Designing a minibinder for a Solirubrobacterales histidine phosphatase family protein

How does a small protein grip a surface crowded with arginines? The site on this histidine phosphatase family protein from Solirubrobacterales mixes positive charges with a few acids, nonpolar patches and exposed backbone. A binder must suit them all, and any polar group it buries needs a partner to replace water. Every structure and outcome here is computed, not measured.

Target sequence: MILLARHGETDDNRARRFQGRRNPPLNETGRAQARELAAGVRDERVVALYVSPLARAWETASIAGEVLGLEPLPDERLVEVDVGDWAGRLHDEVAAAEPQAYQDWVDADEEFRFPGGESIGEQHKRVAAAVEDIRAAVDGPALVVCHGGTIRAALLDALGSDALALRPANGSVHRLPACARRPRRPGAPVAGGDCV

Starting binder, 91 residues: SISEEPIDQETIWEVLSNPNLTEEEAVEKLKELMKQQYKDSQLPLDDLDENLEKLEKLIRKLYENGEDPDTKYDKVREFFKKVMRSHPVPD

Here is the predicted structure of the unmutated complex.
């Protein structure tokens, strides 16, 4: 079982600024969220802790790891999507200056590429590979501390494009479903085996 | 706690597939669902009233056109998804 956690708040989050590969630290709220995250998963009996090496995720995992008694294991494939030219810009500034490109991101699928950056599909590929390796390496629940885009990317195989509607809060935790098979609508039949 | 799916598909389907609910009852139930989704996802509230109005217009149009439950479900679900997408929180 894999639990995906978004890092605690940074000042860029508070300002509504694109971060991507920028490396701001947690703010005071973010450090409190990291402690709450650890307390919130205590009953899950986590046996392994993986982390994006970006400072905000690393600091979150270091705080949580101290509470859980686990050493964070970094994996570069877990870093946030490279937002390219948008890094460091306010969301409202990008929306105003480049309204079509911003709307293309709002309406995006995996083909969308941040200008000067990464595509959602490229992030999906590297995140899916990391998740597969973690599932193979860990016998028991694993906690993965990463980013909003990383969580959406990890859920693409299970949720399809609905994953792109997910808005993880800072410090939130999301269970990765075991099965990608979902009915077309509630109560409709599905083909294939059991899902848990 | 562990987060749920981004969209409450079960409630949307239950409302739109129930032949015993009037158009007015469906509008009110789905507007309440959108309010709850804003709360649960901590969405900024500045566009809530606008999106509730758009949601109501969508639902009424679907009922006026006599659309089947699967079509109503698909279109309303896609509207909820679009609202969620309009508030992305990239990291």
């Amino acid at each position: 079982m894999i639990l995906l956690a978004r890092h605690g708040e940074t000042d860029d989050n508070r300002a509504r600024r694109f971060q991507g590969r920028r490396n701001p630290p947690l703010n005071e709220t973010g450090r409190a969220q990291a402690r709450e995250l650890a307390a919130g998963v205590r009953d899950e009996r986590v046996v392994a802790l993986y982390v994006s090496p970006l400072a905000r995720a690393w600091e979150t995992a270091s705080i949580a790891g101290e509470v859980l008694g686990l050493e964070p294991l970094p994996d570069e494939r877990l870093v946030e999507v490279d937002v390219g030219d948008w890094a460091g810009r306010l969301h409202d500034e990008v929306a105003a200056a480049e309204p079509q490109a911003y709307q293309d991101w709002v309406d995006a699928d995996e083909e969308f590429r941040f200008p000067g950056g990464e595509s959602i599909g490229e992030q999906h590929k590297r995140v899916a590979a990391a998740v597969e390796d973690i599932r193979a390496a860990v016998d028991g629940p694993a906690l993965v501390v990463c980013h909003g885009g990383t969580i959406r990317a990890a859920l693409l195989d299970a949720l399809g494009s609905d994953a792109l509607a997910l808005r993880p809060a800072n410090g939130s935790v999301h269970r990765l479903p075991a099965c990608a098979r979902r009915p077309r609508r509630p109560g409709a039949p599905v083909a294939g085996g059991d899902c848990v | 706690s562990i987060s749920e799916e981004p969209i409450d598909q079960e409630t949307i389907w239950e409302v739109l597939s129930n032949p015993n609910l009037t158009e007015e009852e469906a509008v009110e139930k789905l507007k309440e669902l959108m309010k709850q989704q804003y709360k649960d996802s901590q969405l900024p509230l500045d566009d809530l009233d606008e999106n509730l109005e758009k949601l109501e217009k969508l639902i009424r149009k679907l009922y006026e056109n006599g659309e089947d439950p699967d079509t109503k479900y698909d279109k309303v679900r896609e509207f909820f998804k679009k609202v969620m997408r309009s508030h992305p929180v990239p990291d």

In the starting model, the binder meets the target mainly through its N-terminal loop, first and fourth helices, and C-terminal tail. Each mutant is made from the current lead, meaning the best design so far, and compared with it.

1. What is the likely effect of Pro88Tyr? A large predicted loss in binding, so it is dropped. Pro88, in the binder's tail, rests against target Trp105. With tyrosine there is no reliable model of the complex, so the cause is uncertain, though the tail may need proline's compact, rigid ring.

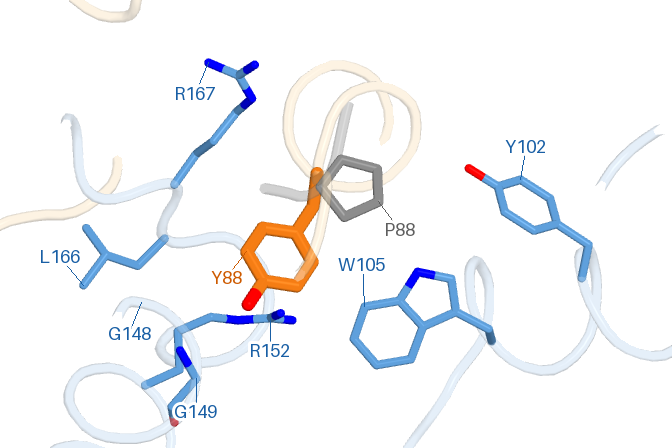
Pro88Tyr near target Trp105 and Arg167, with the old side chain gray, the new one orange and target residues blue. Each close-up shows one of several predicted models, with close polar atoms joined by dashes; the description keeps to bonds found in a majority of the models.

2. Would Ser86Arg make a stronger or weaker binder? Weaker, by prediction, and it is set aside. Either residue at this fourth-helix position only grazes target Val106, while binder Pro6 loses contact with target Ala165. Extra positive charge may be unwelcome near so many arginines, but the contacts show no direct repulsion.

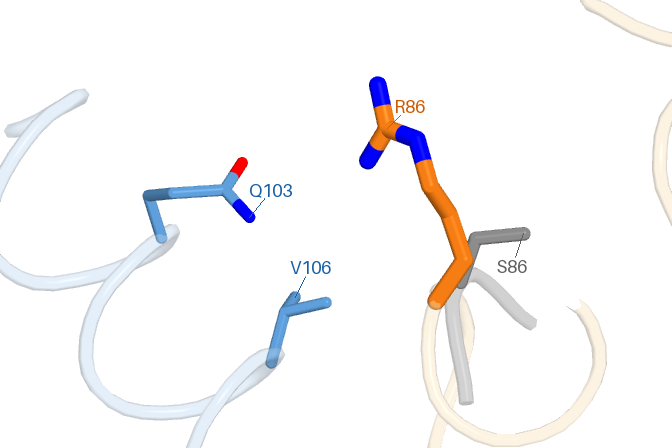
Ser86Arg with target Gln103 and Val106.

3. Is there any binding benefit from Leu43Phe? No predicted benefit and no harm, so leucine stays. Both side chains lie against target Arg167 from a binder loop. Binder Met84 and Arg85 gain backbone hydrogen bonds to Arg167, but Arg85 also brings its like charge close, and binder Pro6 leaves target Ala165. These changes may cancel.

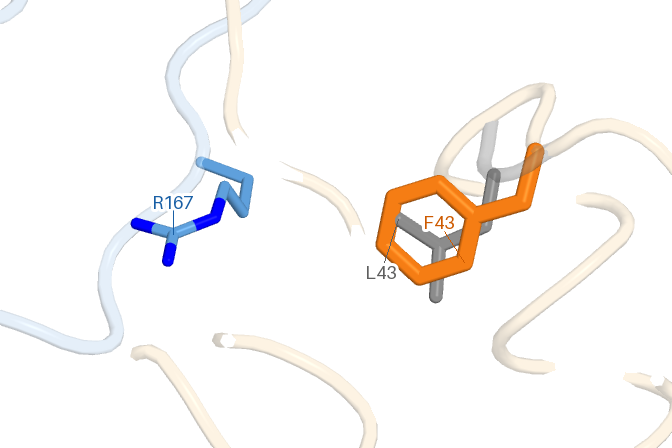
Leu43Phe beside target Arg167.

4. Does binding get better or worse with Ser3Thr plus Leu45Gly? Most likely neither, and the pair is not kept. In the binder's N-terminal loop, threonine retains serine's backbone pairing with target Val173 and adds hydrogen bonds to His174 and Arg175 on that strand. Loop position 45 has no lasting target contact either way. Other contacts come and go, including a lost hydrogen bond from binder Lys81 to target Ser161.

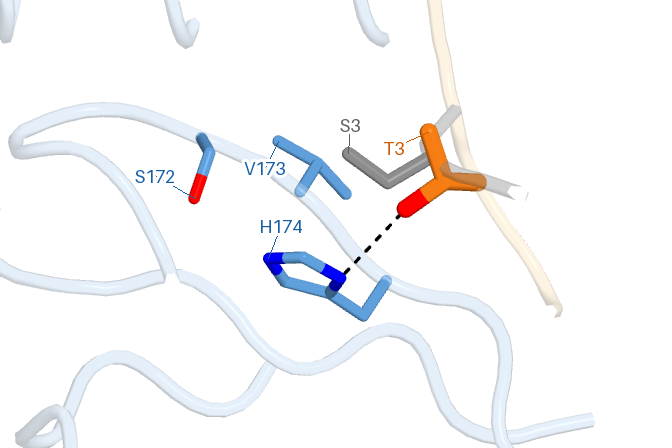
Ser3Thr with target Ser172, Val173 and His174.

5. What is His87Asp likely to do? Probably nothing appreciable to binding, so the current lead stands. This tail position keeps its backbone hydrogen bond to target Arg167, and aspartate adds salt bridges to target Arg16 and Arg167. Such pairs may only repay the cost of stripping water from the charges.

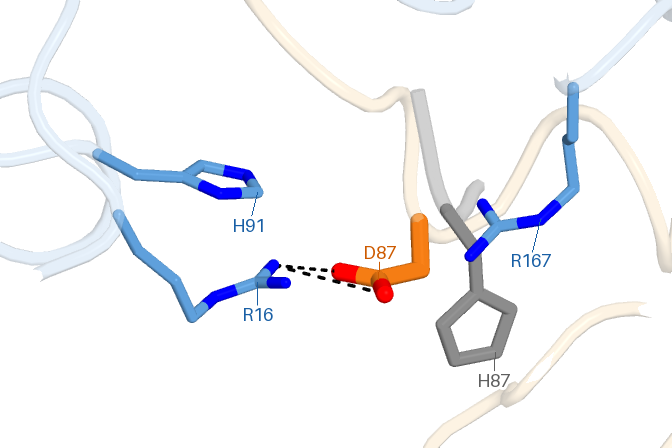
His87Asp with target Arg16, His91 and Arg167.

6. With Arg77Leu, would you expect a stronger or weaker binder? Far weaker in the prediction, and arginine stays. From the binder's fourth helix, Arg77 forms a salt bridge with target Asp162, despite sitting near the like charge of target Arg182. The leucine mutant yields no dependable bound arrangement, suggesting that the bridge matters more than the repulsion.

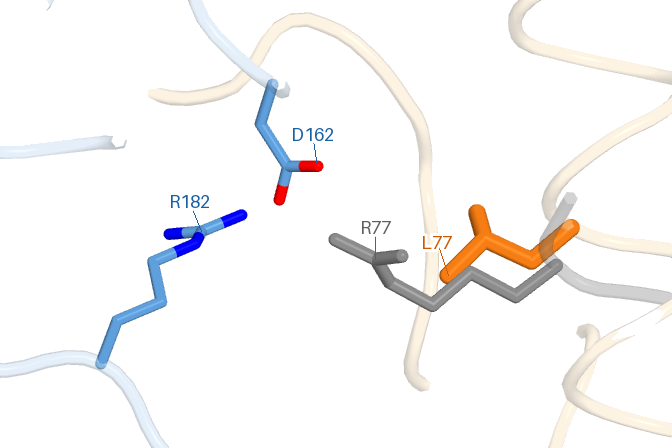
Arg77Leu with target Asp162 and Arg182.

7. Do His87Gln and Pro90Tyr together bring any benefit? Yes, a predicted benefit, and this mutant becomes the current lead. Glutamine keeps the backbone hydrogen bond to target Arg167 and also nestles against that residue. Further along the tail, Pro90 touches target Phe18 and His91, whereas tyrosine lies against Arg16 and His91 and makes backbone hydrogen bonds to target Asn13 and Gln19. Replacing proline frees a backbone NH, which may help, but neither substitution can be credited alone.

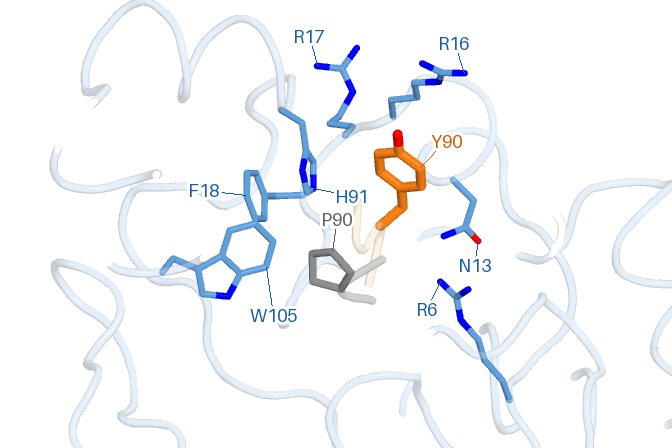
Pro90Tyr among target Asn13, Arg16, Phe18 and His91.

8. Is binding better or worse with Val89Phe? Worse, most likely, so valine stays. In the binder's tail, valine touches target Trp105, Arg152 and Arg167. Phenylalanine keeps these and reaches Gly148, Gly149 and Pro168, but neighboring binder Tyr90 loses its backbone hydrogen bond to target Gln19. The larger ring may fit only at the expense of the surrounding tail.

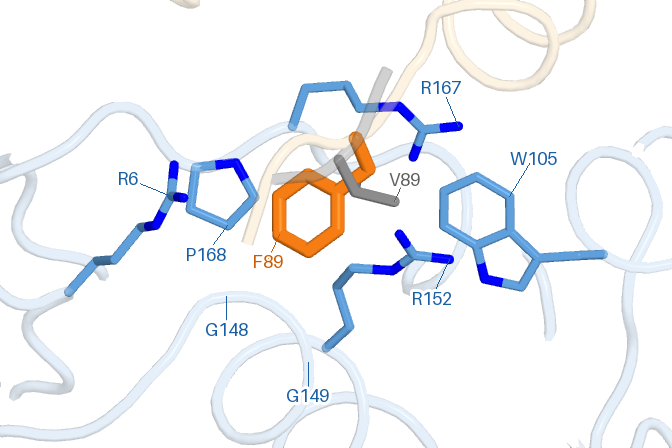
Val89Phe among target Trp105, Gly148, Gly149, Arg152, Arg167 and Pro168.

9. What effect should we expect from Pro6Tyr? A likely loss in binding, and it is discarded. Tyrosine meets the same target residues as proline, Leu159 and Leu166, while binder Ile2 loses target Ile-side contact with His174 and binder Ser41 no longer rests on target Arg167. Proline's stiffness may help position the N-terminal loop.

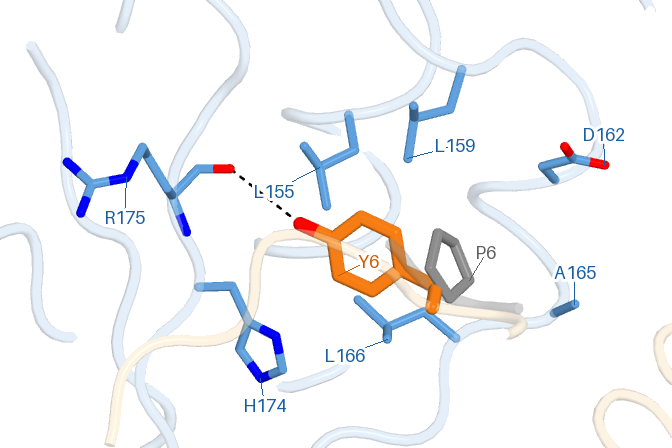
Pro6Tyr near target Leu159, Leu166 and His174.

10. Would you call the Arg85Met mutant stronger or weaker? Stronger, as modelled, and it is carried forward. Methionine gives up arginine's hydrogen bond to the backbone of target Ala108, but keeps the fourth helix against target Leu164 and Ala165 and retains the backbone bond to Arg167. A neutral chain plausibly suits this nonpolar patch near a positive charge. The tail's contacts also shift: binder Pro88 and Asp91 gain backbone hydrogen bonds, while Val89 loses target His91, Arg152 and Arg167.

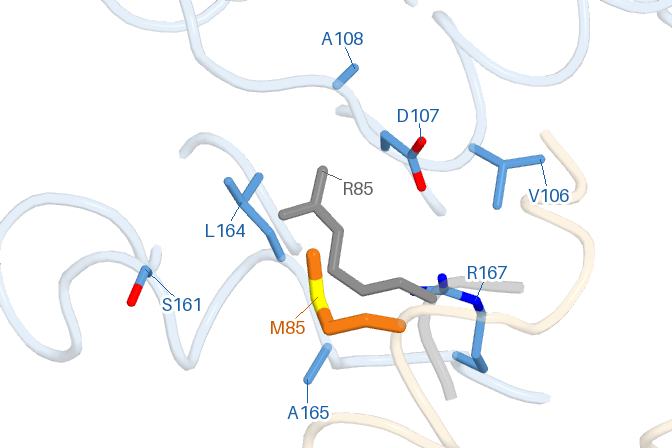
Arg85Met with target Ala108, Leu164, Ala165 and Arg167.

11. With Met85 in place, is there any benefit from Val89Phe? Yes, binding is predicted to improve, and the substitution joins the current lead. Valine here touches only target Trp105. Phenylalanine gives up a backbone hydrogen bond to it but spans Trp105, Gly148, Gly149, Arg152, Arg167 and Pro168, and binder Tyr90 gains a backbone bond to target Arg6. Only Arg85Met separates this from mutant 8, so the ring's value appears to depend on how that substitution settles the tail.

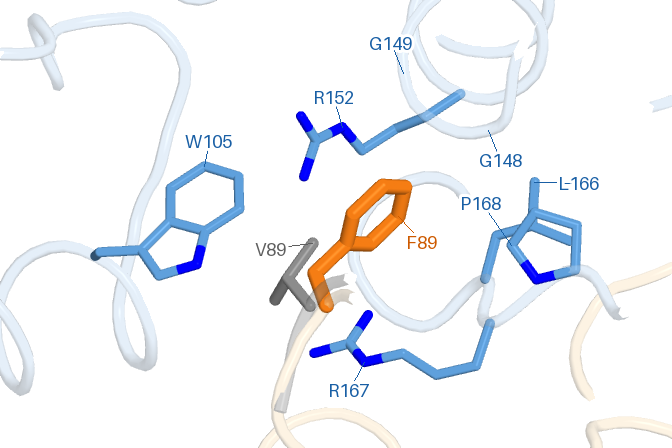
Val89Phe with target Trp105, Gly148, Gly149, Arg152 and Pro168.

12. Does binding improve or worsen with Ile2Met plus Gln42Tyr? It is predicted to worsen greatly, and both are dropped. Near the binder's N-terminus, branched Ile2 fits against target Leu3, Glu44, Val173, His174 and Arg175; methionine keeps only Glu44 and Val173. Binder Ser3 also loses its backbone pairing with Arg175. At loop position 42, tyrosine gives up glutamine's contact with target Ala169 and finds no stable replacement. Either substitution, or both, could be responsible.

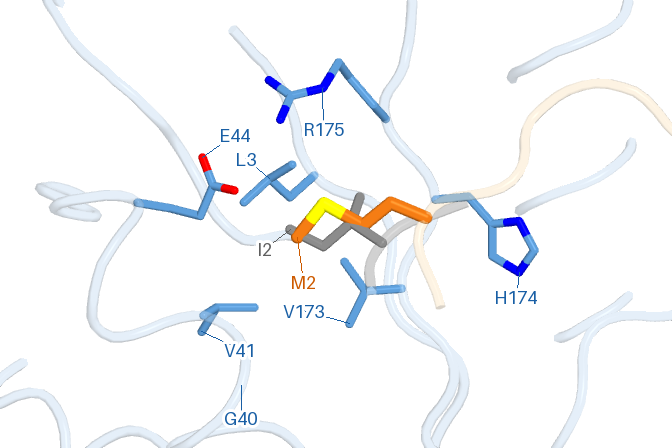
Ile2Met among target Leu3, Glu44, Val173, His174 and Arg175.

13. What is the likely effect of Met84Gln? A large predicted loss, so methionine stays. From the fourth helix, Met84 lies against target Ala165 and Arg167 and makes a backbone hydrogen bond to the latter. Glutamine still touches Ala165 and bonds to its backbone, but loses Arg167 altogether, and binder Ser41 and Gln42 lose contacts too. A polar amide seems a poor replacement for nonpolar bulk here.

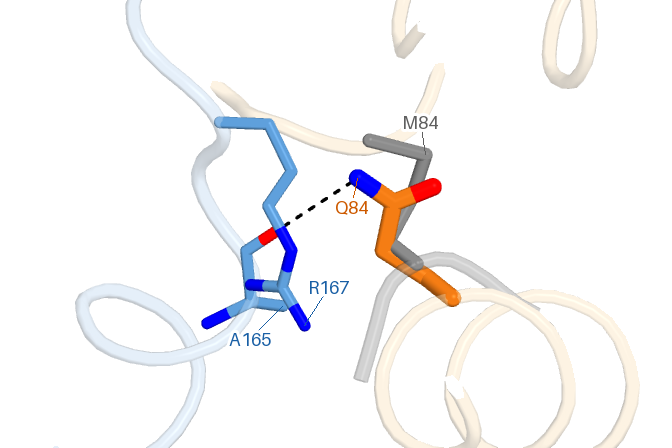
Met84Gln with target Ala165 and Arg167.

14. Would Glu5Gly plus Met84Tyr give a stronger or weaker binder? A stronger one is predicted, and both are kept. Position 5, in the N-terminal loop, only brushes the target before and after. Tyr84 no longer leans on target Arg167 but, unlike glutamine, preserves the backbone hydrogen bond to it while covering Ala165. The contacts do not clearly explain the gain, and it cannot be assigned to either substitution.

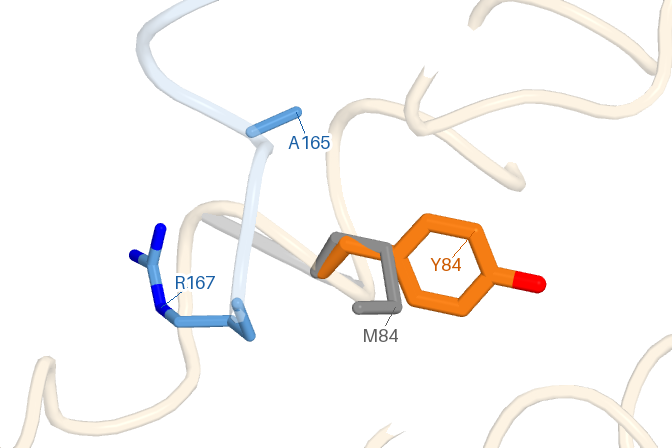
Met84Tyr with target Ala165 and Arg167.

15. Is there any benefit from Ser86Thr plus Gln87Phe? None; the pair is a predicted liability and is not adopted. Threonine loses serine's faint contact with target Val106. Phenylalanine keeps the backbone hydrogen bond to target Arg167 but not glutamine's snug fit against it. Binder Ser41 and Tyr84 also stop resting on target Arg167 and Ala165, respectively, so one or both substitutions may disturb the junction of helix and tail.

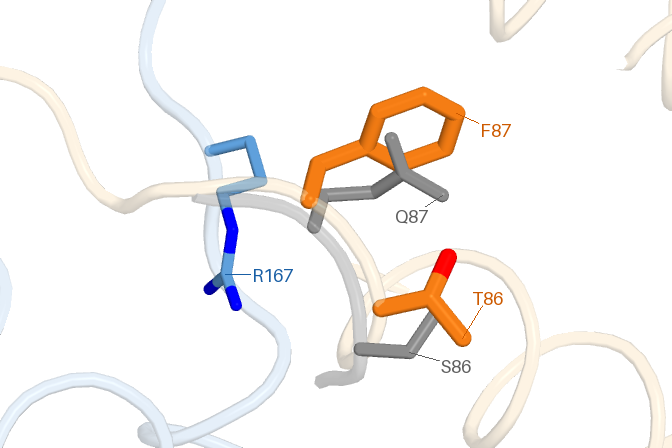
Ser86Thr and Gln87Phe near target Arg167.

The best design overall is mutant 14, carrying Glu5Gly, Met84Tyr, Arg85Met, His87Gln, Val89Phe and Pro90Tyr. Its interface is modelled with confidence, and its predicted binding is far better than the starting design's.

Final binder: SISEGPIDQETIWEVLSNPNLTEEEAVEKLKELMKQQYKDSQLPLDDLDENLEKLEKLIRKLYENGEDPDTKYDKVREFFKKVYMSQPFYD

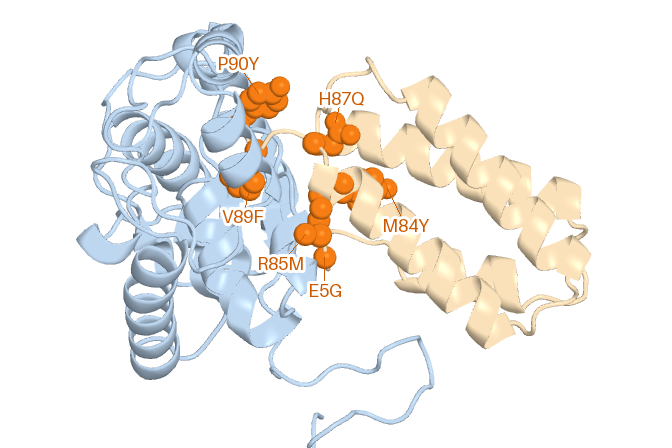
The final complex, with the target pale blue, the binder pale orange and side chains that differ from the start as orange spheres.

What does this target want? The predictions favor a binder that holds target Arg167 through backbone hydrogen bonds from positions 84, 85, 87 and 88. They favor largely nonpolar side chains at 84 and 85 over target Leu164 and Ala165, and phenylalanine at 89 beside target Trp105, provided Met85 is present. Gln87 and Tyr90 are favored as a pair. Positive charge belongs opposite target Asp162, where binder Arg77 and Lys81 sit. At the N-terminus, Ile2 and the Ser3 backbone grip the target strand from Val173 to Arg175, while binder Trp13 and Tyr73, never varied, cover target Arg185 and Pro186.

The predictions argue against tyrosine in place of binder Pro6 or Pro88, leucine at 77, glutamine at 84 and arginine at 86, and against the pairs Ile2Met with Gln42Tyr and Ser86Thr with Gln87Phe. Extra contacts, even salt bridges to the target's arginines, do not guarantee a predicted gain, so judge each substitution together with its neighbors.